User: The target is the Xcc1710-like domain-containing protein from Thiohalobacter.

Target sequence: MHPGAAGDYLVSMHFAQDTNTGSYAIRGYGPGEIRINEDVYRESLIISATRLSTDWPPETMAELQLEHIDVLLGMEPEILVLGTGASLRFPQAAIMHRVQAAGVGLEVMDTAAACRTFAVLASEDRNVVAALMMI

Starting nanobody, numbered sequentially along the chain: QVQLQESGGGLVQPGGSLRLSCAASGRTPKHYLMSWFRQAPGKEREFVATAFLNIDFEFYADSVQGRFTVSRDNAKNTVYLQMNSLKPEDTAVYYCAIGDPRNRIGDPDYWGQGTQVTVSS

Model: The structures and effects described here are computed by a structural model, so they are plausible but unmeasured.

User: How should L33I/F59Y rank against the starting design in binding the target?

Model: Below it, by prediction, so the starting design remains the baseline. Leu33 in the binder's CDR1 rests against the target's Arg116, a contact that isoleucine does not keep. In CDR2, Tyr59 retains phenylalanine's contact with the target's Tyr29 and adds Gly30. The lost Arg116 contact may explain the decline, but the two mutations are not separated.

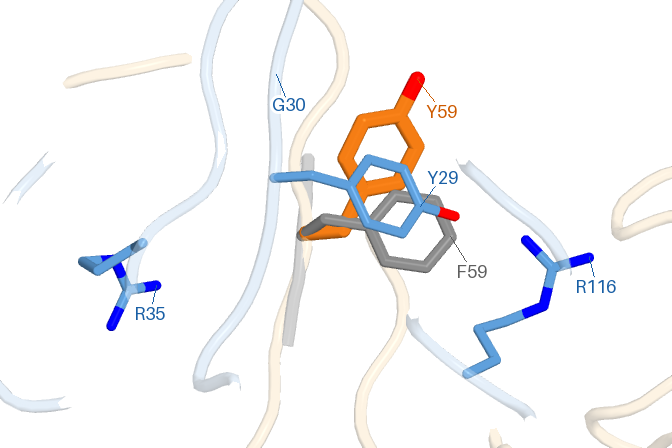
F59Y near the target's Tyr29, Gly30, Arg35 and Arg116, with the old side chain gray, the new one orange and target residues blue. Each close-up shows one of several predicted models, with close polar atoms joined by dashes; the discussion ignores those that don't recur across predictions.

User: Should I prioritize N103S/R104P when choosing which binders to make?

Model: Yes, predicted binding rises, and this becomes the baseline. In CDR3, Ser103 keeps the backbone hydrogen bond that Asn103 makes to the target's Arg116. Arg104 has no steady target contact, while Pro104 grazes Arg116, and the binder's Glu58 gains a salt bridge to the target's Arg35. Proline may stiffen the loop, and it removes a positive charge near Arg116, though neither mutation can be credited alone.

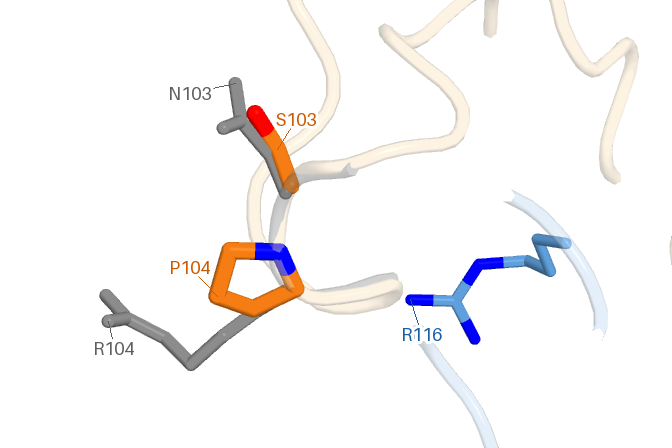
N103S/R104P beside the target's Arg116.

User: Does F52L compromise recognition of the target?

Model: Yes, predicted recognition suffers, so Phe52 stays. This CDR2 ring lies against Arg116 and Val120 on the target's helix. Leucine keeps only Val120, and the binder's Ile105 also loses Arg116. A broad aromatic face probably suits the long arginine side chain better than a smaller, branched group does.

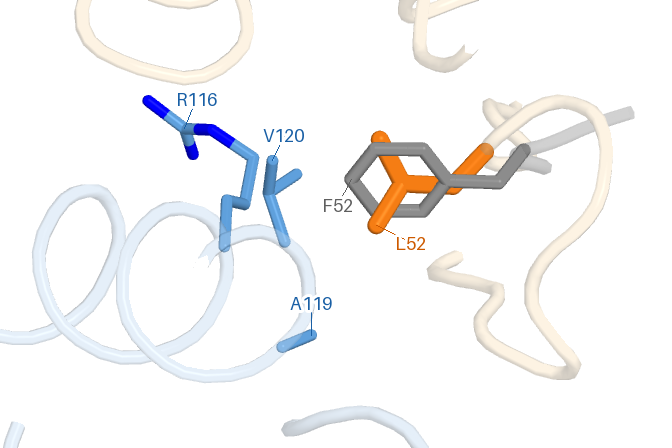
F52L with the target's Arg116, Ala119 and Val120.

User: Does F57W/F59W reduce binding?

Model: Yes, it is predicted to reduce it sharply, and the baseline stands. The binder's Phe57 sits between the target's Ile26-to-Tyr29 stretch and the helix residues Cys115, Arg116 and Ala119. In the baseline, Phe59 touches the target's Tyr29 and Arg116. With two tryptophans, no reliable binding arrangement emerges. Crowding is a reasonable guess, but this pair cannot show which position objects.

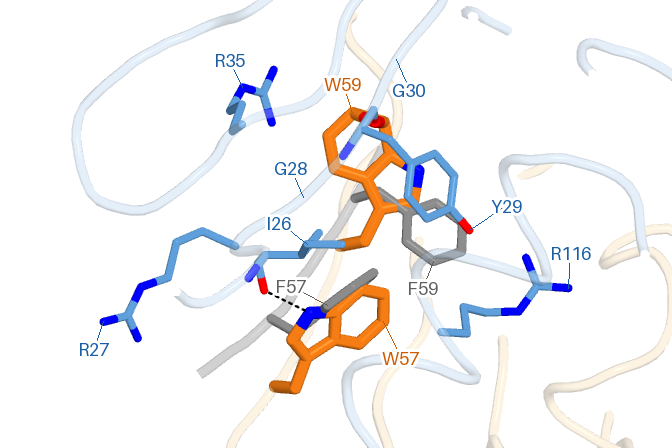
F57W/F59W near the target's Ile26 to Gly30, Arg35 and Arg116.

User: What does I55L/R102Y do to the strength of the complex?

Model: Nothing notable in the prediction, so neither mutation is kept. Leu55 in CDR2 covers the target's Ala119, Val120 and Ser123 just as isoleucine does, as fits a swap between similar hydrophobic groups. In CDR3, Tyr102 keeps arginine's contact with the target's Thr117 and adds Val120, without a net benefit for the pair.

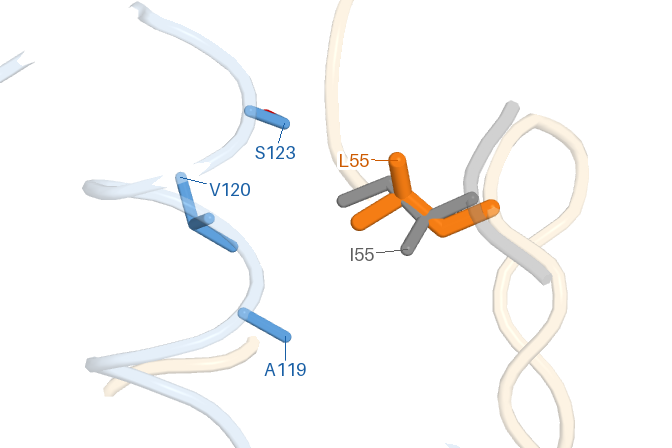
I55L against the target's Ala119, Val120 and Ser123.

User: Where should F57S/F59S rank against the baseline?

Model: Far below it in predicted binding, so it is dropped. Of the target residues surrounding Phe57, Ser57 keeps only Tyr29, and Ser59 has no lasting contact. The binder shifts: its Ile55 leaves the target's Ala119 and Ser123, and its Asp56 loses a salt bridge to the target's Arg27. Small polar side chains apparently cannot replace the surface these rings supply.

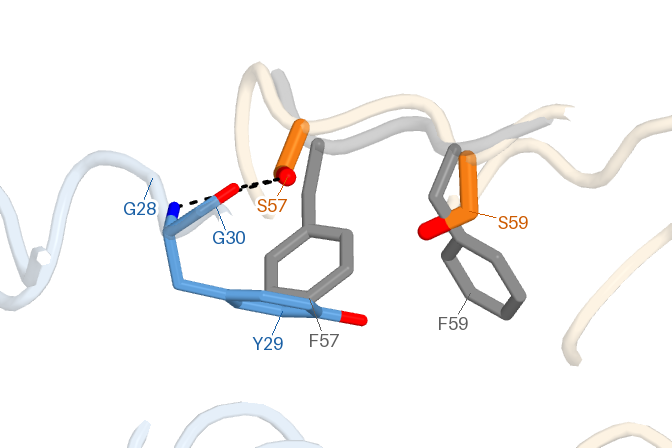
F57S/F59S near the target's Gly28, Tyr29 and Gly30, with the old binder laid onto the new pose.

User: Is F57L one to prioritize?

Model: No, predicted binding falls steeply, and Phe57 stays. Leucine gives up the ring's snug position between strand and helix, only brushing the target's Met13 and Ala119 as the binder moves. The binder's Asp56 and Glu58 lose their salt bridges, and Glu58 also loses its backbone hydrogen bond to the target's Arg27. Hydrophobicity alone seems insufficient here, and the flat ring may hold the neighboring CDR2 residues in place.

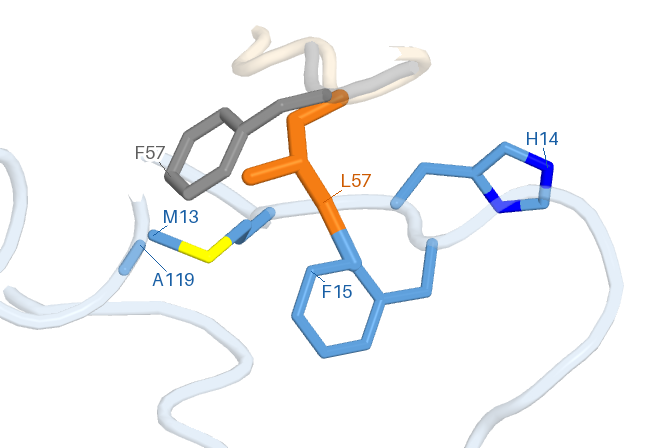
F57L near the target's Met13, His14, Phe15 and Ala119, with the old binder laid onto the new pose.

User: Does F57Y compromise recognition?

Model: Yes, severely, according to the model, and the baseline is unchanged. Tyrosine adds only a hydroxyl, yet the well-defined fit of Phe57 gives way to an uncertain placement of the binder. The pocket may lack either room for that group or a hydrogen-bonding partner to offset burying it.

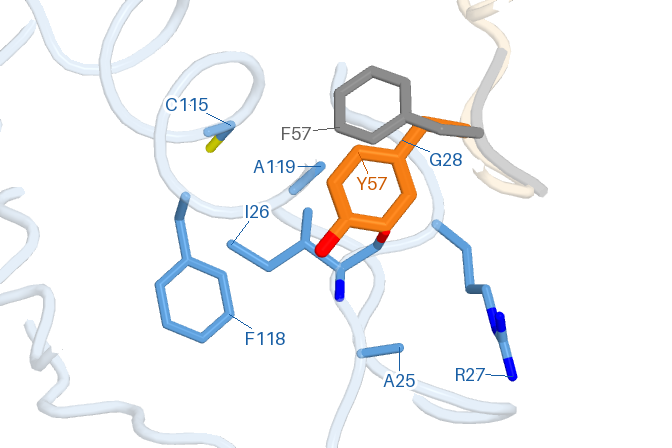
F57Y laid onto the earlier design's pose, near the target's Ala25 to Gly28, Cys115, Phe118 and Ala119.

User: Does G106D reduce binding to the target?

Model: No, predicted binding holds, but without a gain Gly106 stays. Neither residue makes a steady target contact from this CDR3 position. The binder's Glu58 loses its salt bridge to the target's Arg35, and its Ile105 loses the target's Arg116, which suggests that those contacts are not essential.

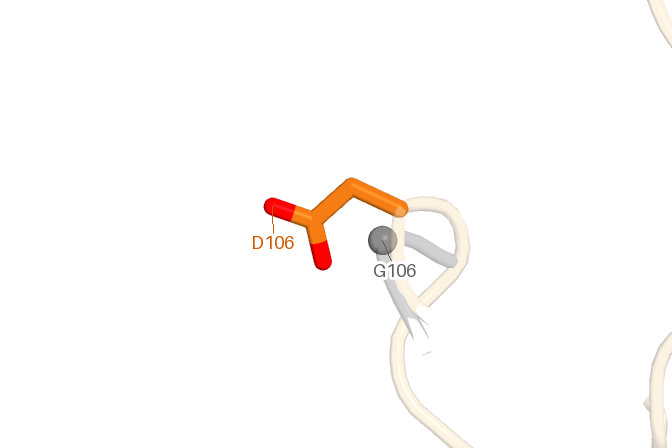
G106D, with no target residue close enough to be drawn.

User: What does S103R do to the strength of the complex?

Model: Its computed strength is about the same, so the baseline keeps Ser103. Arginine preserves the hydrogen bond to the target's Arg116. That bond uses the binder's backbone, which probably explains why such different side chains serve. The salt bridge from the binder's Glu58 to the target's Arg35 again disappears at no evident cost.

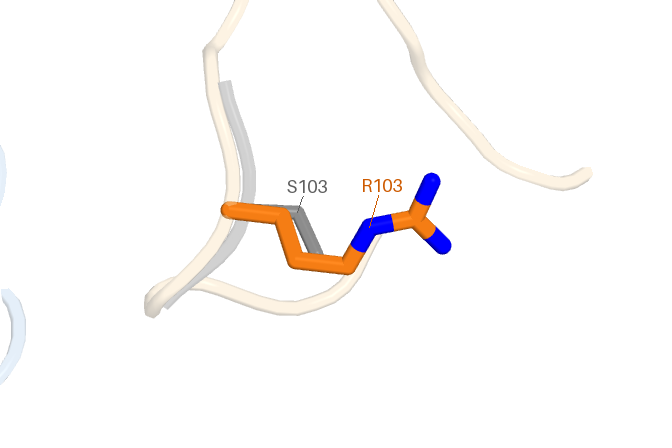
S103R, with no target residue near enough to be shown.

User: How should F57W alone rank against the baseline?

Model: It is predicted to rank far below, and is set aside. The close contacts of Phe57 with the target's strand and helix are replaced by no dependable arrangement, even with the binder's Phe59 intact. Tryptophan is probably too bulky. Together with leucine and tyrosine, it points to a pocket closely matched to phenylalanine.

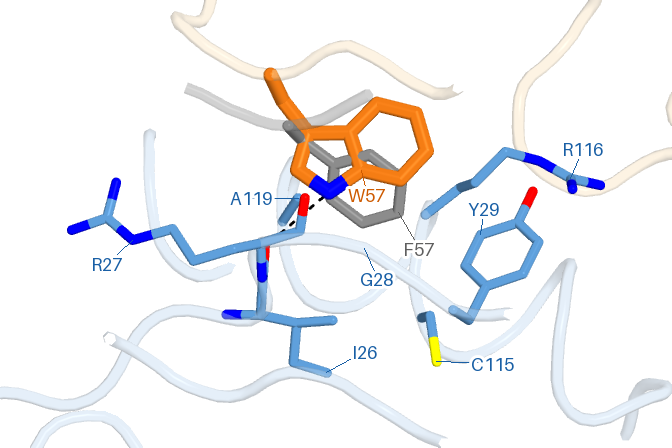
F57W among the target's Ile26 to Tyr29, Cys115, Arg116 and Ala119.

User: Should F52S be a priority to make?

Model: No, expected binding drops greatly, so Phe52 remains. Serine removes the ring that covers the target's Arg116 and Val120, and the model cannot place the binder with confidence. Since leucine costs less, this position seems to need hydrophobic bulk, with the aromatic ring the best of those tried.

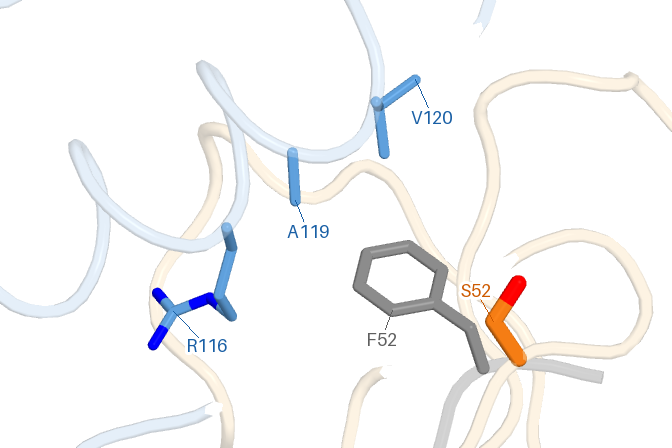
F52S near the target's Arg116, Ala119 and Val120.

User: Does S103T/I105P compromise recognition of the target?

Model: No, predicted recognition is essentially unaffected, and the baseline carries on as it is. Thr103 keeps the backbone hydrogen bond to the target's Arg116, while Pro105 only skims the arginine that Ile105 leans on. This fits a stretch of CDR3 where backbone position matters more than side-chain identity.

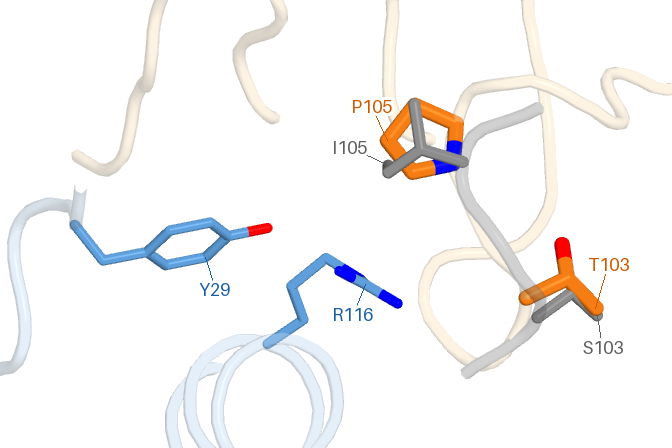
S103T/I105P with the target's Tyr29 and Arg116.

User: Does F52L/E58T reduce binding?

Model: Yes, the model predicts a reduction, so neither is adopted. Leu52 again keeps the target's Val120 but loses Arg116. Thr58 retains the backbone pairing with the target's Arg27 and trades the Arg35 salt bridge for a backbone hydrogen bond. Elsewhere, the binder's Phe59 gains the target's Gly30, its Ile105 loses Arg116, and its His31 loses a hydrogen bond to the target's Glu124. F52L alone also lowers predicted binding, so threonine may be tolerated, but it offers no rescue.

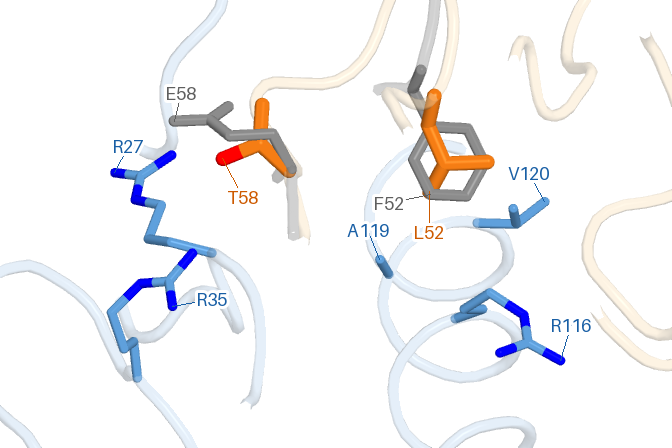
F52L/E58T near the target's Arg27, Arg35, Arg116, Ala119 and Val120.

User: What does E58G do to the strength of the complex?

Model: It weakens the modelled complex greatly, and Glu58 stays. Glutamate pairs backbone to backbone with the target's Arg27 and forms the Arg35 salt bridge, whereas glycine leaves the binder's position unresolved. Other variants lose that salt bridge harmlessly, so charge is an unlikely explanation. Glycine may instead make this segment too flexible to pair with the target's strand.

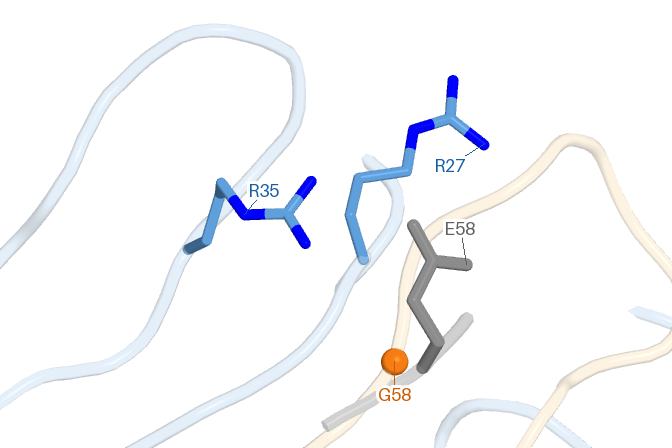
E58G laid onto the earlier design's pose, beside the target's Arg27 and Arg35.

User: Where does P101D rank against the baseline?

Model: Far lower in predicted binding, so Pro101 is retained. This CDR3 proline nestles against the target's Val120 and makes a backbone hydrogen bond to Arg116. With aspartate, no trustworthy complex emerges, despite the nearby positive charge. Losing proline's rigidity and putting a charge beside valine could both contribute.

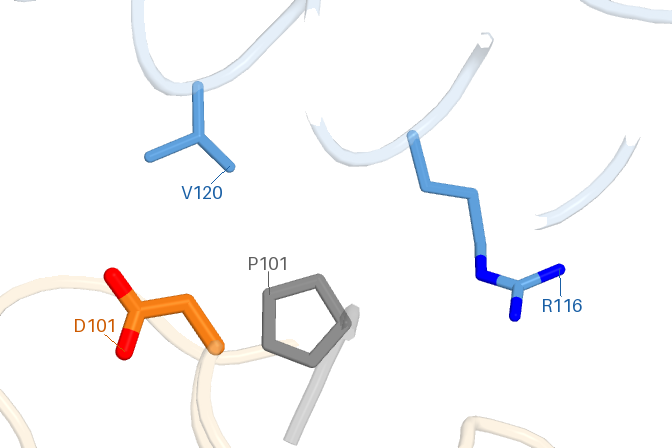
P101D laid onto the earlier design's pose, next to the target's Arg116 and Val120.

User: Should I prioritize D56Q?

Model: There is no particular reason to, as predicted binding hardly changes, and Asp56 stays. Glutamine gives up the salt bridge to the target's Arg27 and only lightly touches it and Ile26. A salt bridge also appears within the binder, between Arg102 and Glu107. The Arg27 charge pair seems dispensable, perhaps because water competes for it.

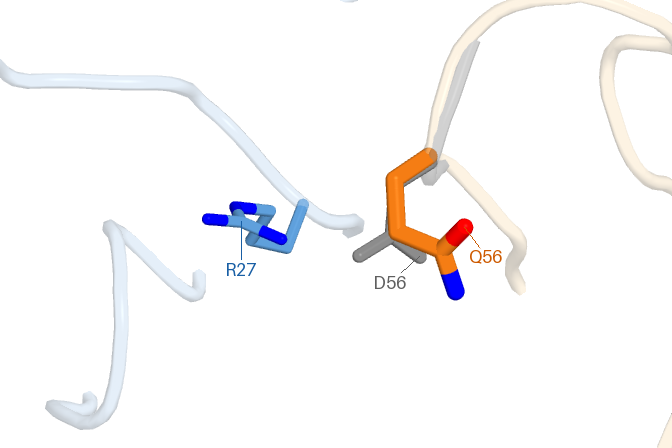
D56Q beside the target's Arg27.

User: Does H31F compromise recognition?

Model: No, predicted recognition improves, and this becomes the baseline. His31 in CDR1 contacts the target's Val120 and Glu124, and hydrogen-bonds to the latter. Phenylalanine forfeits that bond but keeps both contacts and adds Ser123. Covering more of the helix with a nonpolar ring appears to be worth more than the hydrogen bond.

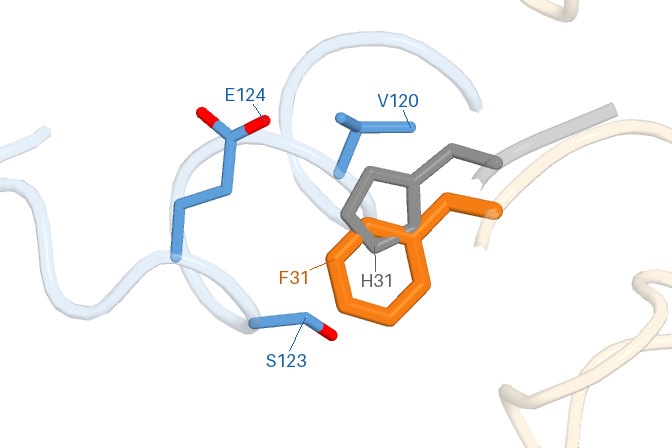
H31F against the target's Val120, Ser123 and Glu124.

User: Which design is best overall, and what does this target want from a binder?

Model: The best is H31F/N103S/R104P, with a confidently modelled interface and far better predicted binding than the start.

Its sequence: QVQLQESGGGLVQPGGSLRLSCAASGRTPKFYLMSWFRQAPGKEREFVATAFLNIDFEFYADSVQGRFTVSRDNAKNTVYLQMNSLKPEDTAVYYCAIGDPRSPIGDPDYWGQGTQVTVSS

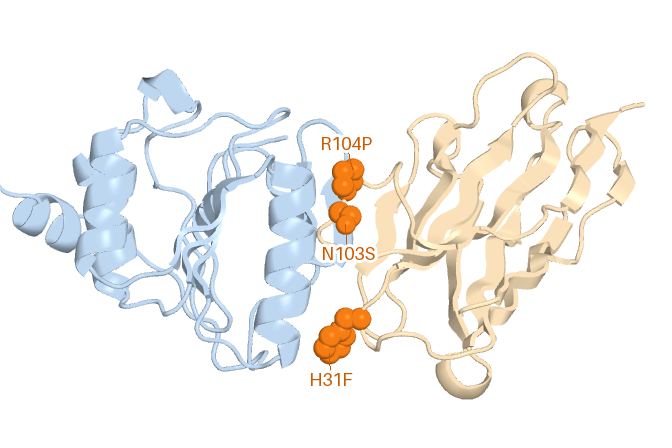
The whole final complex, with the target pale blue, the binder pale orange and the side chains that differ from the start as orange spheres.

The predictions favor a binder that spans the target's Arg27-to-Tyr29 strand and its Cys115-to-Glu124 helix. Between them, the binder's position 57 wants phenylalanine, with leucine, tyrosine and tryptophan all faring badly. Along the helix, the predictions favor phenylalanine at 52 and 31, proline at 101 and an aliphatic side chain at 55. Phe59 is worth keeping against the target's Tyr29, although it is never changed alone.

Backbone hydrogen bonds, from the binder's 58 to the target's Arg27 and from its 101 and 103 to Arg116, appear to matter more than salt bridges. The Ser103/Pro104 pair is favored, though 103 accepts other side chains, and there is some latitude at 56, 102, 105 and 106. The changes to avoid are replacing Phe57, shrinking Phe52, and putting glycine at 58 or aspartate at 101.